Substitutions in a helical minibinder against a bacterial STAS/SEC14 domain protein

The starting design was a 79-residue minibinder that laid two helices against a helical patch on its target, a bacterial STAS/SEC14 domain-containing protein. Nothing was measured at the bench: the structures and the effects on binding were all computed.

Target sequence: MIEQLSNFPENVVAIVCKGRVTKADYDAVLAPAVRDALEKHDKIRIYYEIAPDFSGFDPGAMWEDFRVGMEHLTRWERVALVTDAEWIKHTMQFFSFMMPGEMKAFSTAQADQARDWIIAQ

Starting binder: QEEEEEEEEAEELLIWLIIAIALYKAFKKLRRVLERLLRRADEESRKDIEEAIQPVDYLIAAAEAGIEEEAEELEELLQ

Modelled complex:
């Protein structure tokens, strides 16, 4: 599932992936949040946390994440990835090379640092 | 008007379908190269090559899902 977090600025979309993440989760939570933020802001920031109980992405969810990322490639100002999974960090770093904005990976122990960085000017 | 919007939507779906197919083919080719390297790898190189295969397998599965989803949406639009 995907849970949207509160208490972030309006230009930040903040989510936590828990358990198994499906295409339906993506379509119901992340896609609308991104769409709404981009209607109000030219560039937005993403706080993307992988919870300890995370068990995987469906391939459809992975495709949607890629499609949305590419559709708005110039609109991502900052992306904070919060995870302890090295394979997720490596996969995301592979794609960060194509993005003009800034992406940083943080451990789950560094979640407060990730929040401070994604909020900062 | 409505016909123009349908054509634009169909063109977008076709572009994403082409991208998904291209990515699928590219990652499948990369996977075959990595498999050849793995079969010839010594003990020290084996782990590095296996670690490179893992993200490629995720990308292949994602591209395959993309082909299925974009093709299905395009078919529904054009019926």
């Amino acid at each position: 599932m995907i849970e949207q977090l509160s208490n972030f600025p309006e230009n930040v979309v903040a989510i936590v992936c828990k358990g198994r993440v499906t295409k339906a989760d993506y379509d119901a939570v992340l896609a609308p949040a991104v769409r709404d933020a981009l209607e109000k802001h030219d560039k937005i920031r993403i706080y993307y946390e992988i919870a300890p109980d995370f068990s995987g992405f469906d391939p459809g969810a992975m495709w949607e994440d890629f499609r949305v990322g590419m559709e708005h490639l110039t609109r991502w100002e900052r992306v904070a990835l919060v995870t302890d999974a090295e394979w997720i960090k490596h996969t995301m770093q592979f794609f960060s090379f194509m993005m003009p904005g800034e992406m940083k990976a943080f451990s789950t122990a560094q979640a407060d640092q990730a929040r401070d960085w994604i909020i900062a000017q | 008007q409505e016909e123009e919007e349908e054509e634009e939507e169909a063109e977008e779906l076709l572009i994403w379908l082409i991208i998904a197919i291209a990515l699928y083919k590219a990652f499948k080719k990369l996977r075959r190269v990595l498999e050849r390297l793995l079969r010839r790898a010594d003990e020290e190189s084996r782990k590095d090559i296996e670690e490179a295969i893992q993200p490629v397998d995720y990308l292949i599965a994602a591209a395959e899902a993309g082909i299925e989803e974009e093709a299905e949406e395009l078919e529904e639009l054009l019926q």

On the binder's first helix, Trp16 lay against target Trp63, Arg67, Met70 and Glu71, Ala20 against Trp63, and Leu23 against Phe66. On the second, binder Gln54 and Tyr58 met target Trp87, Tyr58 and Ala62 met Met62, Leu59 met Phe95, and Ala61 and Ala65 met Pro59. Binder Glu69 rested on target Lys23, near the like charge of target Glu64. Binder Glu70 packed against and hydrogen-bonded to target Trp63, and formed a salt bridge with target Arg67. Each variant was made from, and compared with, the best design up to that point, called the parent.

As for Leu23Phe + Glu70Lys, the binder ended up with far worse predicted binding. It could not be placed reliably on the target, so there were no new contacts to read. Lysine put a positive charge where Glu70 had paired with target Arg67, a plausible cause, although the larger ring at binder position 23 may also have crowded target Phe66.

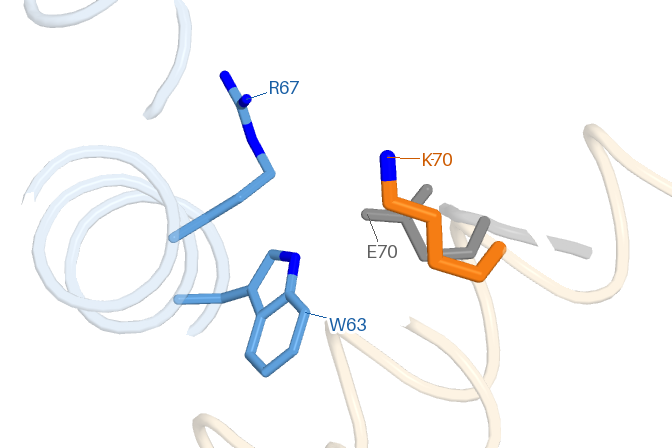
Glu70Lys beside target Trp63 and Arg67, with the old side chain in gray, the new one in orange and target residues in blue. Dashes in these pictures mark polar contacts in a single prediction; some don't hold up in repeat predictions, and the text doesn't count them.

Leu59Ile + Ala63Leu came in as a predicted regression from the parent. The beta-branched isoleucine met target Phe94 instead of Phe95, and the new leucine pressed against target Trp63, which alanine had only grazed. Binder Glu12 also came near the like charge of target Glu71. The added hydrophobic contact brought no net benefit, and the starting design stayed the parent.

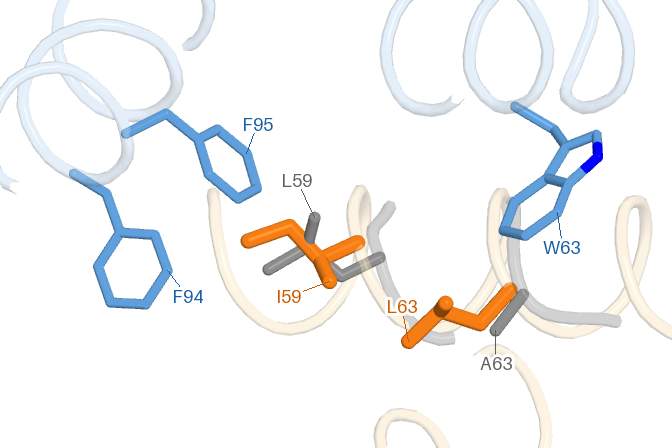
Leu59Ile and Ala63Leu with target Trp63, Phe94 and Phe95.

Once Trp16Phe + Ala71Glu was made, the binder was expected to grip about as tightly as the parent, which was kept. Phenylalanine reached the same target residues as tryptophan, suggesting that a smaller aromatic ring was enough, while binder position 71 stayed off the interface. Binder Tyr58 gained a hydrogen bond to the backbone of target Phe57, and binder Glu12 paired with target Arg67 while approaching the acidic Glu71.

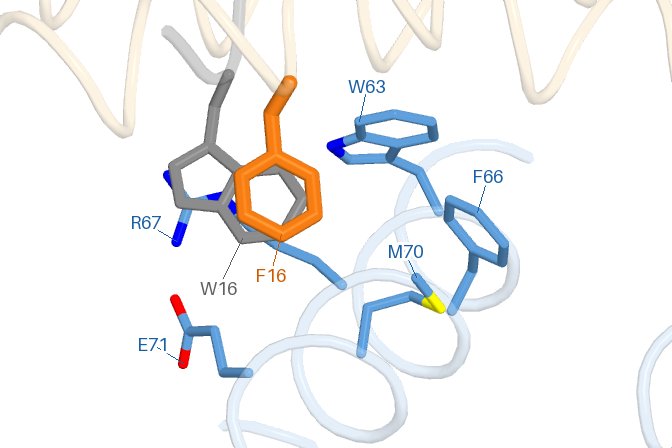
Trp16Phe with target Trp63, Phe66, Arg67, Met70 and Glu71.

With Tyr58Phe + Glu70Asp, modelled binding was looser. Binder Phe58 kept target Met62 and Trp87 and added Phe57 and Pro59. Asp70, however, only brushed target Trp63, losing both the hydrogen bond and the salt bridge to Arg67. Aspartate has glutamate's charge but is one methylene shorter, so lost reach was the likelier explanation.

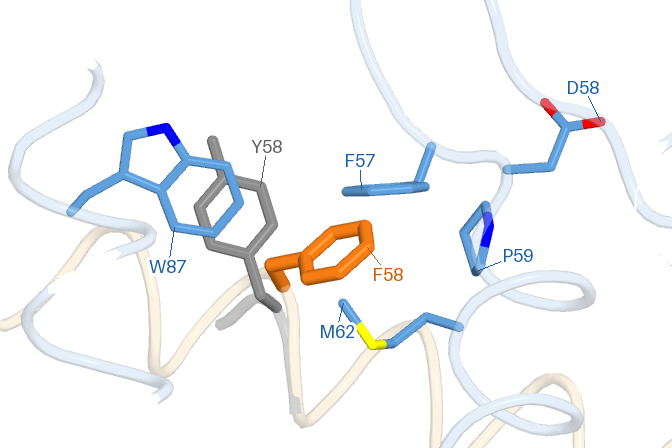
Tyr58Phe with target Phe57, Pro59, Met62 and Trp87.

Trp16Phe + Pro55Thr yielded a binder predicted to grip more firmly, and it became the parent. Phe16 again preserved the tryptophan's contacts, and Thr55 lightly touched target Trp87 as well as Thr91. Binder Glu70 gained packing against target Arg67, and binder Glu12 again bridged to Arg67 while near Glu71. Proline lacks the backbone NH that a helix uses for hydrogen bonding, so replacing it may have steadied the second helix. That would fit the earlier neutral result with Trp16Phe, but Pro55Thr was never tried alone.

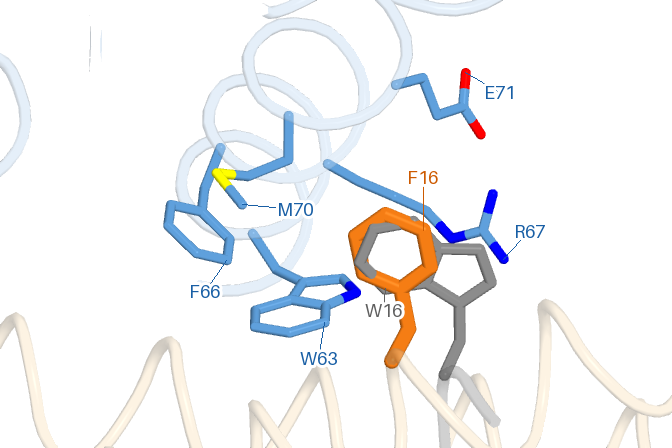
Trp16Phe among target Trp63, Phe66, Arg67, Met70 and Glu71.

As for Gln1Asn + Tyr58Arg, computed binding ended up far worse, with no dependable placement on the target. Binder Gln1 had made no lasting contact, whereas Tyr58 had lain against target Met62. Putting a charge beside that nonpolar side chain was the more obvious suspect, at least in this parent.

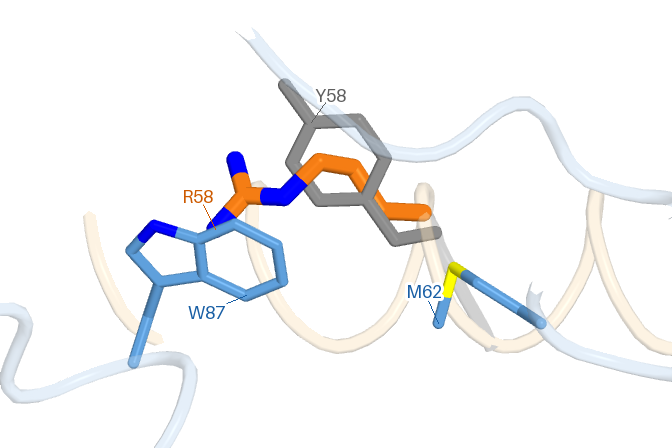
Tyr58Arg overlaid on the earlier design's pose, with target Met62 and Trp87.

Glu12Lys + Leu59His registered as a large predicted regression, and no convincing complex emerged. Lysine gave up binder Glu12's salt bridge to target Arg67, though it also removed the like-charge pairing with Glu71. Histidine brought a polar ring to where Leu59 had, in this parent, skimmed target Met62 and Thr91. The two effects could not be separated here.

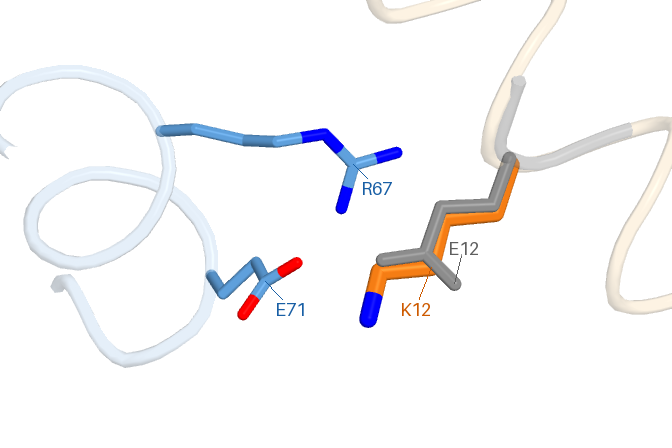
Glu12Lys overlaid on the earlier design's pose, with target Arg67 and Glu71.

Once Tyr58Arg + Leu59His was made, the expected grip was far looser than the parent's. The binding position was left unresolved. Neighboring binder residues facing target Met62 had both become more polar, and the cost of stripping water from them may have been too high.

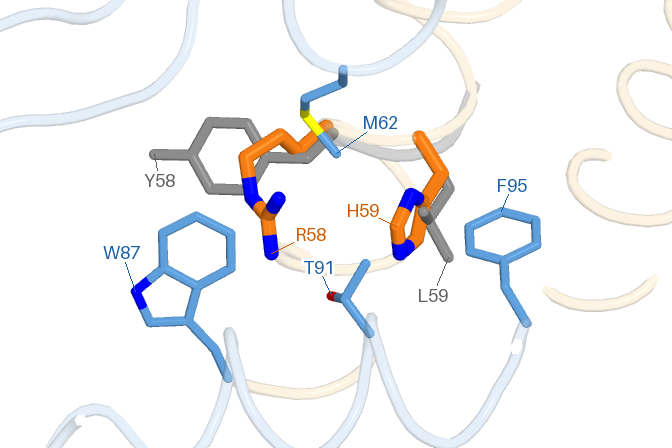
Tyr58Arg and Leu59His overlaid on the earlier design's pose, with target Met62, Trp87, Thr91 and Phe95.

With Tyr58Arg + Glu69Val, the binder was predicted to bind far more loosely, again without a trustworthy pose. Valine removed an acid near target Glu64, but also a potential charge partner for target Lys23, and it suits a helix less well. Because Tyr58Arg came with it, valine's own share was unclear.

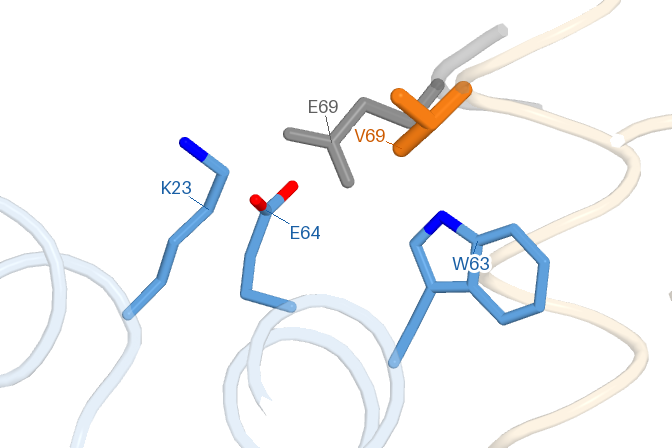
Glu69Val with target Lys23, Trp63 and Glu64.

Glu12Asp + Phe16Val yielded a far weaker modelled grip, and the binder found no clear seat. Valine probably could not cover the surface that Phe16 had spanned across target Trp63, Arg67, Met70 and Glu71. The shorter aspartate may also have struggled to reach Arg67.

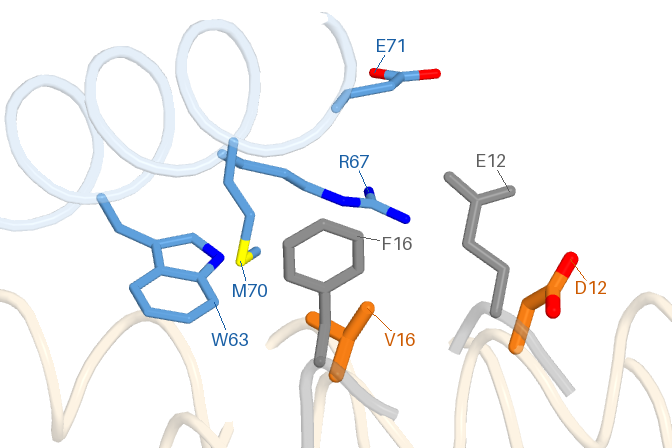
Phe16Val and Glu12Asp with target Trp63, Arg67, Met70 and Glu71.

As for Tyr58Asn + Gly66Ile, predicted binding ended up far worse. With no reliable complex, only the parent's contacts offered clues. Asparagine was a short, polar replacement for the ring against target Met62. Binder Gly66 had grazed target Trp63 without having a side chain, so isoleucine may have lacked room.

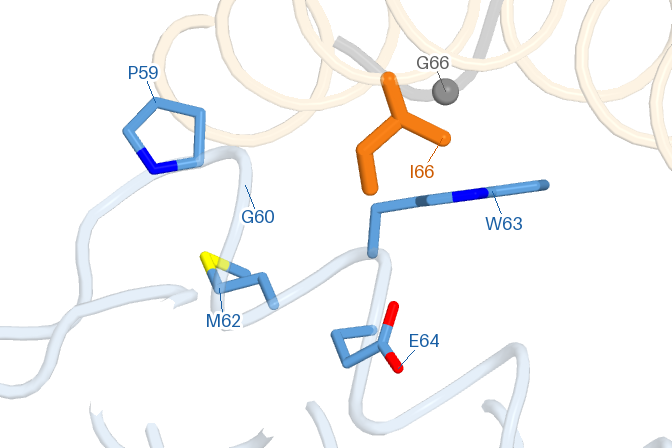
Gly66Ile overlaid on the earlier design's pose, with target Pro59, Gly60, Met62, Trp63 and Glu64.

Glu12Lys + Tyr58Arg came in as a predicted improvement, and both substitutions were carried forward. Binder Lys12 formed a salt bridge with target Glu71, replacing glutamate's mix of attraction to Arg67 and repulsion from Glu71. Binder Arg58 lay against target Met62 and Trp87; arginine has a long aliphatic stem and a flat cationic head that can suit an aromatic neighbor. Each substitution had fared badly with other partners. That cast suspicion on Leu59His in the earlier lysine variant, and suggested that Arg58 depended on its context, though the contacts did not show why.

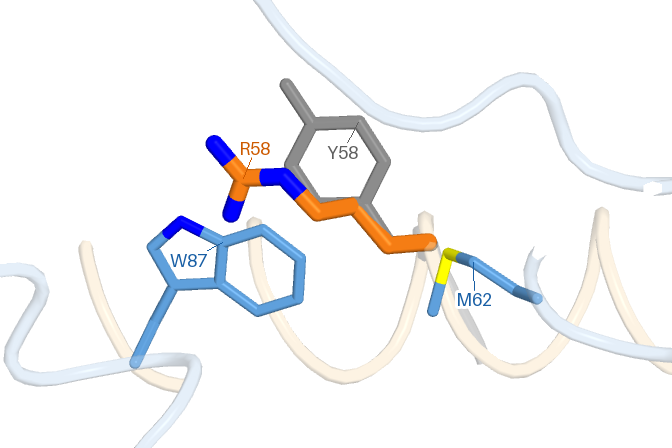
Tyr58Arg with target Met62 and Trp87.

Once Phe16Val + Thr55Tyr was made, the binder was expected to hold far more loosely than its new parent, and its placement was uncertain. This second poor result with valine supported a need for a broad ring at binder position 16. Still, tyrosine added considerable bulk near target Trp87 and Thr91 and could have contributed.

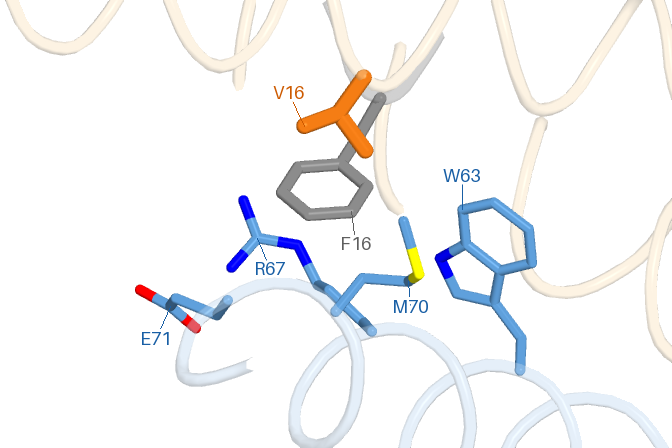
Phe16Val overlaid on the earlier design's pose, with target Trp63, Arg67, Met70 and Glu71.

With Leu59Arg + Glu70Met, computed binding was far looser, and no credible arrangement was found. Methionine could not reproduce binder Glu70's salt bridge to target Arg67 and was a poor substitute in its hydrogen bond to Trp63. Arginine, meanwhile, brought a charge close to target Met62 and Thr91. Either could have been costly.

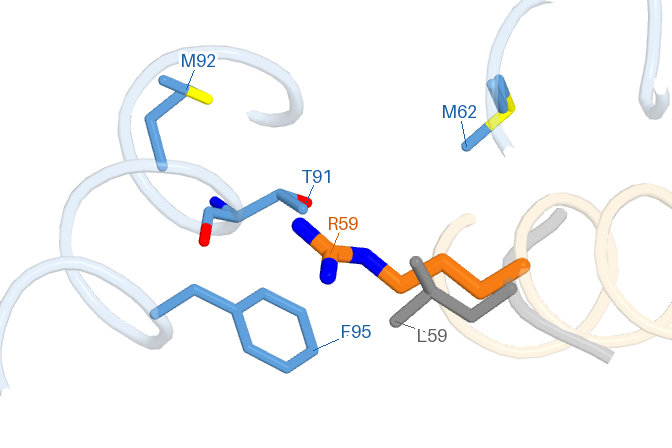
Leu59Arg overlaid on the earlier design's pose, with target Met62, Thr91, Met92 and Phe95.

Thr55Ile + Ala61Ile yielded a binder predicted to grip far less firmly. Binder Ile55 made fuller contact with target Trp87, and Ile61 sat against target Pro59 as alanine had, so the contacts did not explain the drop. Possibly the extra bulk over Pro59 kept the helix from settling closely.

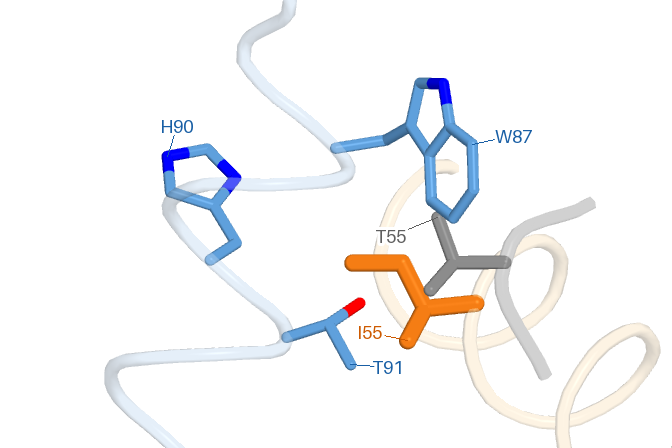
Thr55Ile with target Trp87, His90 and Thr91.

As for Arg58Glu + Gly66Ser, modelled binding ended up far worse, with no well-defined complex. Glutamate was shorter than the arginine that had lain against target Met62 and Trp87, and an anion is a poor partner for an aromatic face. Serine added a side chain close to target Trp63, where space may have been tight.

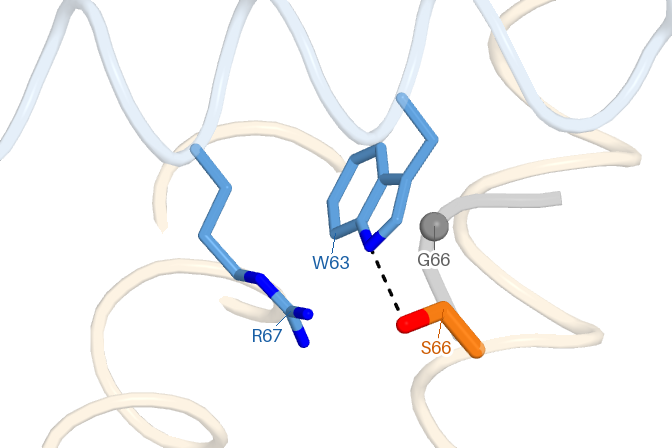
Gly66Ser with target Trp63 and Arg67.

Leu13Asn + Glu44Ser registered as a predicted improvement on the parent, and both were kept. Binder Asn13 only brushed target Arg67, just as leucine had, and position 44 made no lasting target contact before or after. The contacts at these positions did not account for the gain.

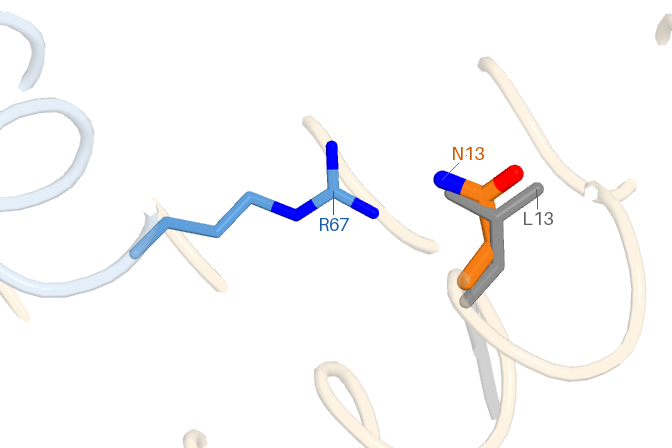
Leu13Asn with target Arg67.

That variant was the best overall, with far better predicted binding than the start. It carried Glu12Lys + Leu13Asn + Trp16Phe + Glu44Ser + Pro55Thr + Tyr58Arg.

Final binder: QEEEEEEEEAEKNLIFLIIAIALYKAFKKLRRVLERLLRRADESSRKDIEEAIQTVDRLIAAAEAGIEEEAEELEELLQ

Its interface was modelled with confidence. Alongside the contacts of Lys12, Phe16, Arg58 and Glu70, binder Ile19 joined Leu23 against target Phe66, binder Phe27 met target Phe95, and binder Glu69 formed a salt bridge with target Lys23.

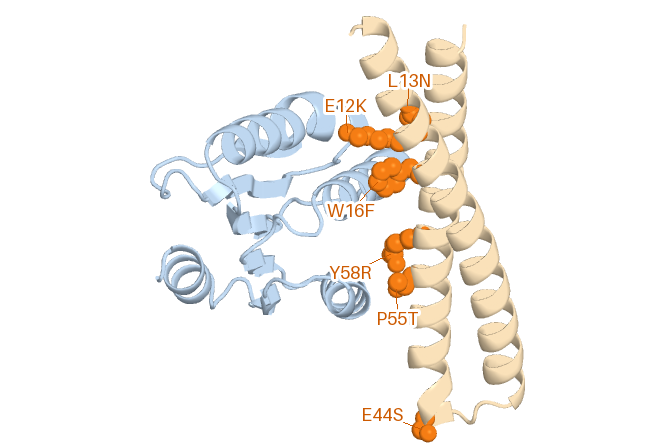
The whole final complex, with the target in pale blue, the binder in pale orange and side chains that differ from the start as orange spheres.

Since substitutions always came in pairs, the preferences at single positions remained inferences. The predictions favored an aromatic ring at binder position 16, spread over target Trp63, Arg67, Met70 and Glu71, and a glutamate at 70, long enough to engage Trp63 and Arg67. They favored lysine at binder position 12, facing target Glu71, together with arginine at 58, against target Met62 and Trp87. Threonine at binder position 55 fared better, in its pairing, than proline or bulkier residues. The best design also kept hydrophobic side chains against target Phe66 and Phe95, alanines against Pro59, Met62 and Trp63, and an acid beside Lys23.

On the binder, the predictions went against variants that shortened, neutralized or reversed Glu70, shrank position 16 to valine, put a short polar residue at 58 or a polar one at 59, or added bulk at 61, 63 or 66.